The target is the medium/long-chain acyl-CoA thioesterase YigI from Bacillales: MNDTKVQYLENVRQDFETSPFWTFAGLQTQKLEEGSVELYLPYRKEYDNVRGTIHGGIYMSVLDTTMGMLCRSLGSDDVMTIQMATQFLKPVKEEAVYSRASVINRSRSTALVEAKLFNEKDEMVAHCTATFKLK

The starting antibody Fv, numbered sequentially along each chain, is: VH: EVQLVQSGAEVKKPGSSVKVSCKASGGTFSKYGYSWVRQAPGQGLEWMGAIVPRVGYTNYAQKFQGRVTITADESTSTAYMELSSLRSEDTAVYYCARGRGSTYAIAYWGQGTLVTVSS VL: NFMLTQPHSVSESPGKTVTISCTRSSGRIKRYYVQWYQQRPGSAPTTVIYENSKRPSGVPDRFSGSIDSSSNSASLTISGLKTEDEADYYCQSLDNEGYVAVFGGGTKLTVL

This is the structural model for those sequences.
């Protein structure tokens, strides 16, 4: 890739990694390429619901962040979640999760994207589709 | 031309405090995380803590919790590290470091500040 | 707390290849990016590898980094050794909760 695209992705990375939610949640970038994003979330006790499994809101927060970063990787200066549909497939107890996001379909002003969340055994624990506004 | 320029060497008595400054140039100060790493004579590198100035979050190694305070002044593009209750074991070169984005992947290092603690 | 273990020293002749290991005692190496820093005597460290295998601008391509999940370790490989490569080398990664940076103990590379 040329230097302009490399610098753009570096700027996207800086925007997310120094943001309040990223810093609070403890996310880590595993992969950032145009149209391909993978994040990792080490386990913290604070993610637990009252039953001692990772809260469904944490699942959705990781998925949303991953897809938002993905949409920014496509070249948009600003992106906004319009809608998410999440299937919660397996509980996660006291272990890290990782996510992958990819584009299903893109127009000039919107993107249909998907993201998957996995446990450390590489089992899918959630699947999400979403629509993002691209600016 | 990223530069991290640190304050000069200091000699301190046991029980006192030291505050080391790190002036950053070359880029927007708040877009990066800043770490402090020390090195005692003849020893390895030891991470002390870091700050993300954009959000004000600090994170400290457990060993230094309660003795170290890391701050940042966005108006002067300067990060600070203050270490209190100094002991002879705190004699070291103190480095500031700027991350590539976050604090854990250091891209640039300051020149180092020697702090000597002696009675 | 977990450790990053490096050999204390390695040596090799000019023109040859050396590999410096960095073994993580707990948590999976593939999940916590590994950085490598070079420190010449009397100087501040400089970054030679970040995010397991990436080189900053200005670092020669004879420096390479890799990870191996089976041994839970990272490696810095320096080919075509030059006398100027004689330095201390430190690996660094994050702890298992992703909060704090941890350095390995360092490896003194001697170029004979």
């Amino acid at each position: 890739m040329n230097d302009t695209k490399v610098q753009y992705l570096e700027n996207v990375r800086q925007d997310f990694e120094t943001s309040p939610f990223w810093t609070f949640a403890g996310l880590q970038t595993q992969k950032l390429e145009e149209g391909s994003v993978e994040l990792y979330l080490p386990y913290r006790k604070e993610y637990d619901n009252v039953r001692g499994t990772i809260h469904g809101g944490i699942y959705m927060s990781v998925l949303d962040t991953t897809m938002g970063m993905l949409c920014r990787s496509l070249g948009s200066d600003d992106v906004m979640t319009i809608q998410m549909a999440t299937q919660f497939l397996k509980p996660v107890k006291e272990e890290a999760v990782y996510s992958r996001a990819s584009v299903i379909n893109r127009s000039r002003s919107t993107a249909l994207v998907e993201a998957k969340l996995f446990n450390e055994k590489d089992e899918m624990v959630a699947h999400c589709t979403a629509t993002f506004k691209l600016k | 031309e990223v530069q991290l320029v640190q304050s000069g060497a200091e000699v301190k008595k046991p029980g006192s405090s030291v505050k080391v400054s790190c002036k950053a140039s070359g880029g927007t100060f708040s877009k990066y995380g800043y770490s402090w790493v020390r090195q005692a004579p003849g020893q390895g590198l030891e991470w002390m803590g870091a700050i993300v100035p954009r959000v004000g979050y600090t994170n400290y190694a457990q060993k230094f919790q309660g003795r170290v305070t890391i701050t940042a002044d966005e108006s002067t593009s300067t990060a600070y590290m203050e270490l209190s209750s100094l002991r002879s074991e705190d004699t070291a070169v103190y480095y500031c470091a700027r991350g590539r984005g976050s604090t854990y992947a250091i891209a640039y290092w300051g020149q180092g500040t020697l702090v000597t603690v002696s009675s | 707390n977990f450790m990053l273990t490096q050999p204390h020293s390695v040596s090799e002749s000019p023109g040859k290849t050396v590999t410096i290991s960095c073994t993580r005692s707990s948590g999976r190496i593939k999940r916590y990016y590994v950085q490598w820093y070079q420190q010449r005597p009397g100087s501040a460290p400089t970054t030679v590898i970040y995010e397991n295998s990436k080189r900053p601008s200005g670092v020669p391509d004879r420096f390479s980094g890799s990870i191996d999940s089976s041994s839970n370790s990272a490696s810095l490989t320096i080919s075509g050794l030059k006398t100027e490569d004689e330095a201390d080398y430190y690996c660094q990664s994050l702890d298992n909760e992703g909060y704090v940076a941890v350095f390995g103990g360092g490896t003194k590379l001697t170029v004979l």

Every structure and binding outcome described here is computed, and none has been measured.

The first mutant, VL Tyr32Ser, replaces a CDR-L1 ring that rests against target Gln28 and Tyr40. Taken alone, this variant may well bind less tightly than the starting design, which remains the template. The prediction cannot place the mutant reliably on the target, so its contacts are unknown. Serine is probably too small and polar to cover this patch.

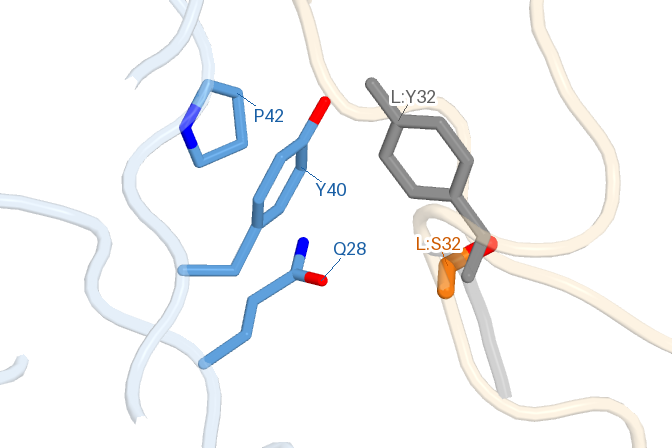
VL Tyr32Ser is laid onto the template's pose near target Gln28, Tyr40 and Pro42, with the old side chain gray, the new one orange and target residues blue. Here and below, any dashes link polar atoms that lie close in one sampled model; only those that persist from model to model count as bonds in the text.

VL Tyr99Arg changes a CDR-L3 residue that lies against target Arg44 and hydrogen-bonds to it. Put simply, the mutation is predicted to make the antibody stick far more tightly, and this mutant becomes the template. The new arginine still leans on Arg44 and also forms a salt bridge with target Glu46. That pairing appears to outweigh both the lost hydrogen bond and the cost of bringing two positive charges together.

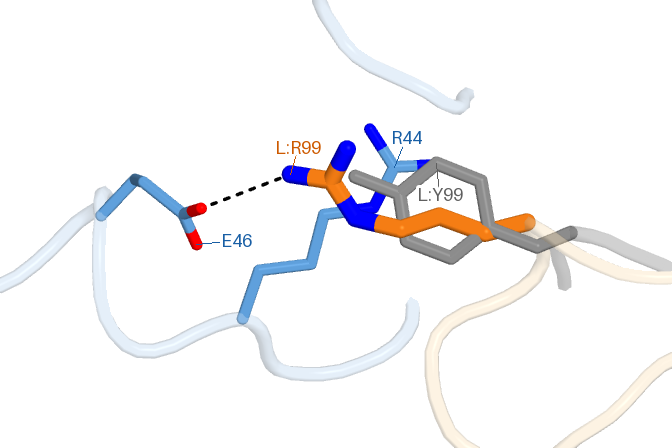
VL Tyr99Arg is shown with target Arg44 and Glu46.

VL Arg28Lys/Arg99Glu alters two arginines, the first paired with target Glu120 and the second with target Glu46, alongside Arg44. After these mutations, the predicted affinity is far lower, and the template is kept. VL Lys28 preserves the bridge to Glu120, while VL Glu99 gives up Glu46 for a bridge to Arg44. The charge reversal is the likelier cause, although it is not tested alone. Salt bridges to neighboring residues need not be interchangeable.

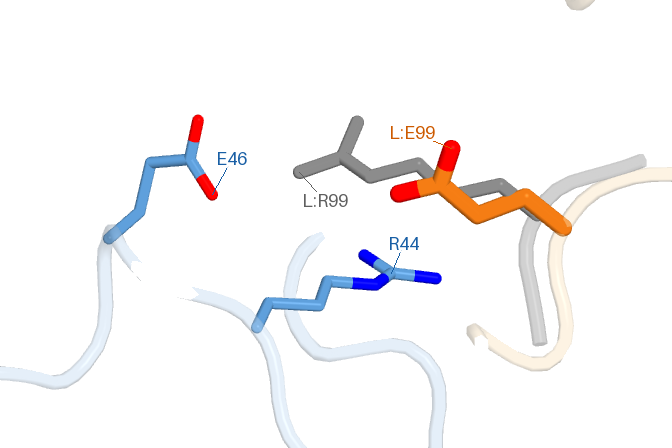
VL Arg99Glu is shown with target Arg44 and Glu46.

In VH Val52His/VL Arg31Val, the original VH valine only grazes target Thr18 and Thr23. The VL arginine hydrogen-bonds to target Gln30, pairs with Glu38 and Glu120, and lies against Tyr40 and Tyr98. The variant behaves in the model as a severely compromised binder and is set aside. VH His52 remains a marginal contact, whereas VL Val31 touches target Tyr40 and Pro42 but makes none of the arginine's polar bonds. Losing that network probably explains much of the decline, though the histidine may contribute.

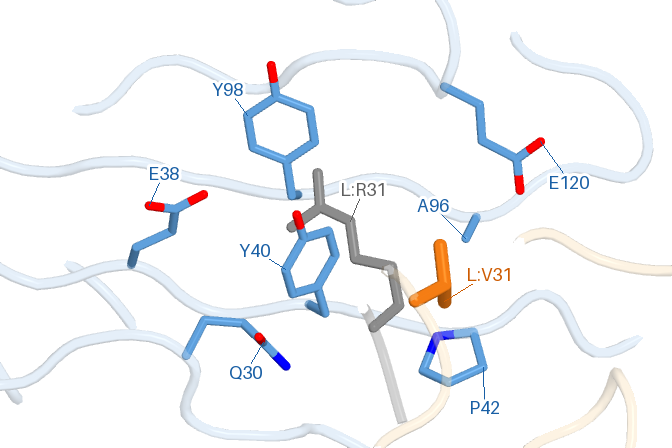
VL Arg31Val is shown among target Gln30, Glu38, Tyr40, Pro42, Tyr98 and Glu120.

VL Tyr33Thr replaces a CDR-L1 tyrosine that hydrogen-bonds to the backbone of target Thr29 and Gln30. On this prediction, the mutation would make binding much weaker, so the template stands. Threonine scarcely reaches Thr29, and both backbone bonds disappear, as do a bond from VL Arg31 to Gln30 and the contacts of VL Glu97 with target Arg44. A hydroxyl group apparently helps here only on a side chain long enough to deliver it to the target's strand.

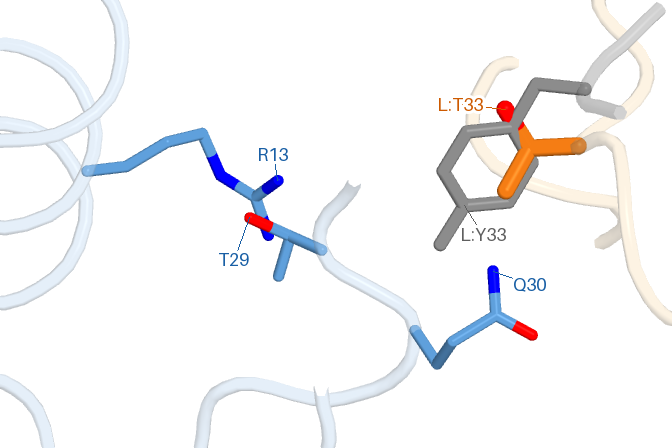
VL Tyr33Thr is shown with target Arg13, Thr29 and Gln30.

VH Tyr57His/VL Tyr33Thr combines the same VL mutation with a change to a CDR-H2 ring that sits on target Thr23. Taken as a whole, this variant may well bind far less tightly than the template, and it is not retained. VH His57 maintains the Thr23 contact, but VL Thr33 has no lasting hold on the target, and VL Arg31 loses its bridge to target Glu38. Since the threonine is damaging by itself, the result says little about the histidine.

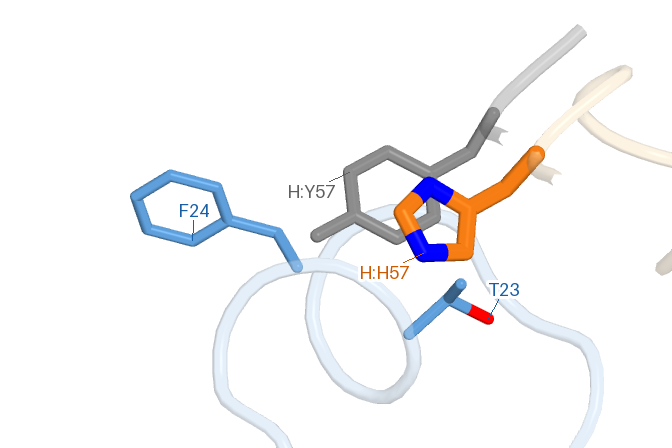
VH Tyr57His is shown with target Thr23 and Phe24.

VH Gly101Ile/VL Gly98Leu adds side chains to both CDR3 loops. The VH glycine brushes target Thr18, and the VL glycine bonds through its backbone to target Arg44. Put simply, the pair is expected to make the antibody stick far less tightly, leaving the template unchanged. No dependable bound arrangement emerges. The bulky groups may crowd the interface or disfavor loop shapes that glycine allows, but neither mutation can be singled out.

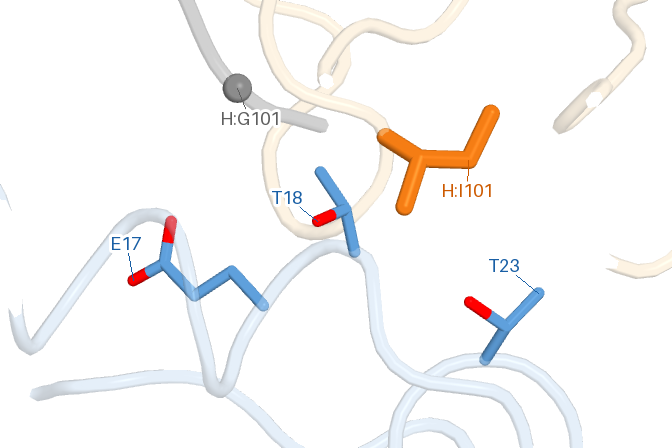
VH Gly101Ile is laid onto the template's pose near target Glu17, Thr18 and Thr23.

VH Ala107Leu/VL Val100Tyr enlarges two CDR3 residues that make no persistent contact with the target. After these mutations, the computed affinity is higher, and both join VL Arg99 in the template. Neither new side chain engages the target, but VH Arg100 now forms a salt bridge with target Glu10 and lies against Arg13, despite their like charges. The benefit may be indirect, arising from how the loops are supported, and cannot be assigned to either mutation.

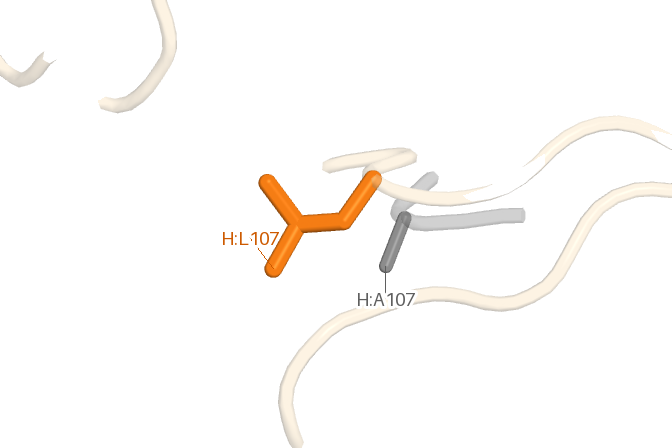
VH Ala107Leu is shown, with no target residue near enough to draw.

VH Tyr32Val/Gly101Ala changes a CDR-H1 tyrosine that rests on target Gln14 and a CDR-H3 glycine that skims Glu17 and Thr18. The variant behaves in the model as an improved binder, and both mutations are carried forward. VH Val32 only lightly touches Gln14 and Thr18, and VH Ala101 keeps the glycine's faint contacts, so the contacts do not explain the gain. In this combination, at least, VH position 101 has room for a methyl group.

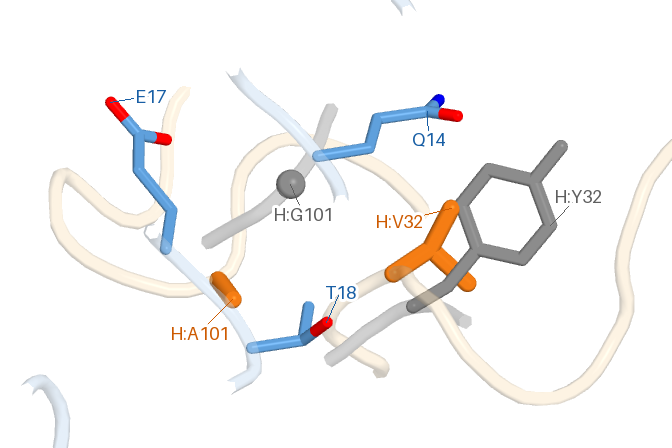
VH Tyr32Val/Gly101Ala is shown with target Gln14, Glu17 and Thr18.

VL Tyr32Leu replaces a ring that, in the current template, lies against target Tyr40 and Pro42. On this prediction, binding would be about the same, and the tyrosine stays. Leucine makes only glancing contact with those residues, and VL Tyr33 loses its bond to target Gln30. Meanwhile, VH Arg54 gains a bond to the backbone of target Thr18, and VH Ser102 gains contacts with target Glu17 and Trp22. Set beside the serine mutant, this suggests that hydrophobic bulk matters more here than aromaticity.

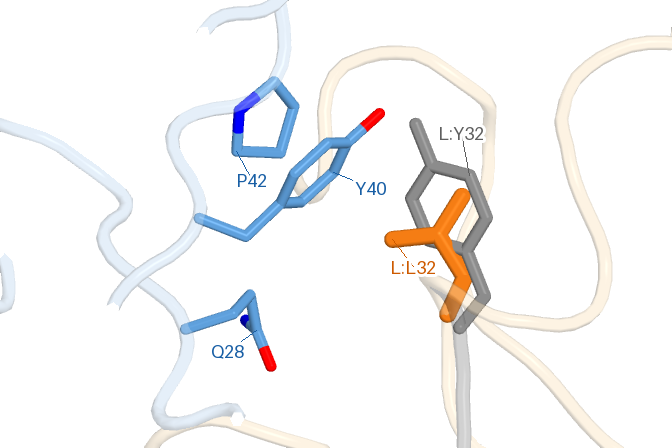
VL Tyr32Leu is shown with target Gln28, Tyr40 and Pro42.

VH Tyr57Asn/VL Leu94Ile exchanges the tyrosine on target Thr23 and a CDR-L3 leucine that just reaches target Gln28. Taken as a whole, this variant may well bind about as tightly as the template, which is kept. VH Asn57 largely lets go of Thr23, while VL Ile94 settles against Gln28. Hydrogen bonds also appear between the VH Ser102 backbone and Gln28, and between VL Tyr32 and target Tyr40. Small gains and losses may cancel.

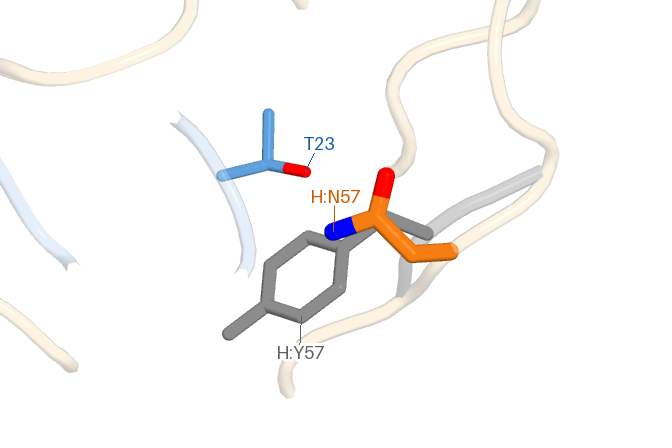
VH Tyr57Asn is shown with target Thr23.

VH Tyr57Phe/Arg100Tyr alters the same Thr23 contact, together with the arginine that pairs with target Glu10 and lies beside Arg13. Put simply, the antibody is predicted to stick much as before, and the template does not change. VH Phe57 still covers Thr23, while VH Tyr100 hydrogen-bonds to Glu10 and rests on both Glu10 and Arg13. Relief of charge repulsion, along with new contacts from VH Ser102 to target Glu17, Trp22 and Gln28, may offset the missing salt bridge.

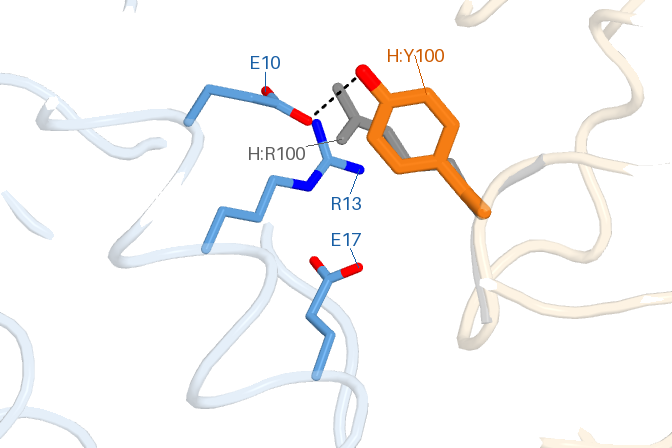
VH Arg100Tyr is shown with target Glu10, Arg13 and Glu17.

VL Leu94Glu/Arg99Tyr replaces the leucine at the edge of target Gln28 and the arginine that engages target Arg44 and Glu46. After these mutations, the modelled affinity is lower, and neither is adopted. VL Glu94 hydrogen-bonds to Gln28, and VL Tyr99 remains against Arg44, but the Glu46 bridge is gone, as is the backbone bond from VL Gly98 to Arg44. This agrees with the earlier preference for arginine at VL position 99, although the glutamate's own effect is unresolved.

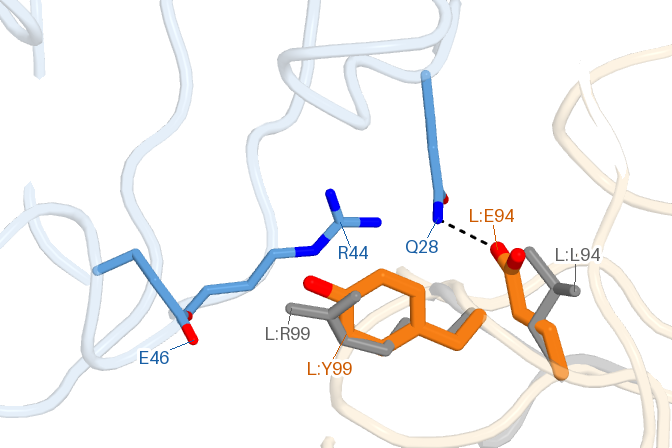
VL Leu94Glu/Arg99Tyr is shown with target Gln28, Arg44 and Glu46.

VH Val55Ile lengthens a CDR-H2 side chain that sits against target Pro20. The variant behaves in the model as a binder roughly equivalent to the template, so valine is retained. Isoleucine keeps the Pro20 contact and extends to target Thr23, but the extra nonpolar contact seems to add little.

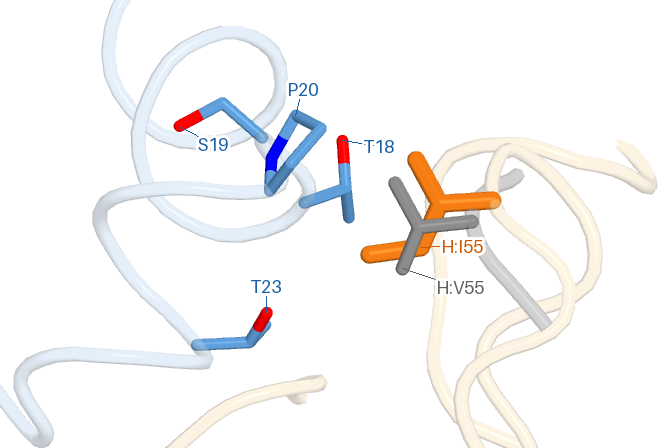
VH Val55Ile is shown with target Thr18, Ser19, Pro20 and Thr23.

The best design overall carries VH Tyr32Val/Gly101Ala/Ala107Leu and VL Tyr99Arg/Val100Tyr. It is predicted to bind far better than the starting antibody, with a confidently modelled interface.

Its sequence is: VH: EVQLVQSGAEVKKPGSSVKVSCKASGGTFSKVGYSWVRQAPGQGLEWMGAIVPRVGYTNYAQKFQGRVTITADESTSTAYMELSSLRSEDTAVYYCARGRASTYAILYWGQGTLVTVSS VL: NFMLTQPHSVSESPGKTVTISCTRSSGRIKRYYVQWYQQRPGSAPTTVIYENSKRPSGVPDRFSGSIDSSSNSASLTISGLKTEDEADYYCQSLDNEGRYAVFGGGTKLTVL

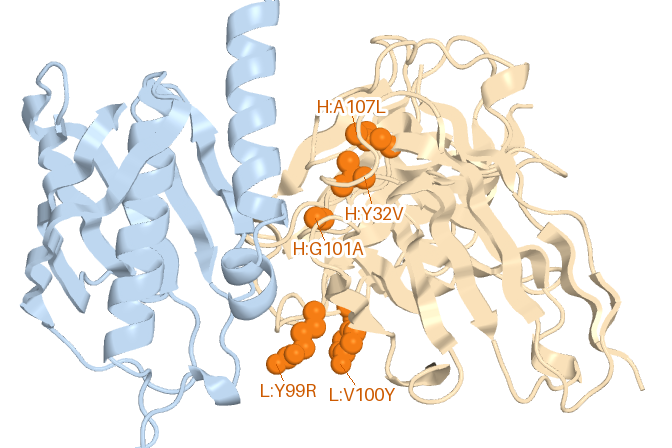
The final complex is shown with the target pale blue, the antibody pale orange and the side chains that differ from the start as orange spheres.

The predictions favor a binder that holds YigI through long VL side chains with polar ends. VL Arg31 engages target Gln30 and Glu38 while lying against Tyr40 and Tyr98, VL Tyr33 reaches the backbone of target Thr29 and Gln30, and VL Arg99 pairs with target Glu46 alongside Arg44. In support, VL position 32 takes a bulky tyrosine or leucine near target Tyr40, and a positive residue at VL position 28 meets target Glu120.

The VH contacts appear more permissive where they are varied. With VH Arg54 bonded to target Asp15 and Thr18, VH position 55 accepts valine or isoleucine. Within paired mutations, VH position 57 tolerates phenylalanine or asparagine, and VH position 100 tolerates tyrosine. The predictions also favor two pairs that make little or no direct contact: VH Leu107 with VL Tyr100, and VH Val32 with VH Ala101. They argue against short side chains at VL positions 31 to 33, against giving up the bridge to target Glu46, and against placing bulky residues at VH position 101 and VL position 98 together.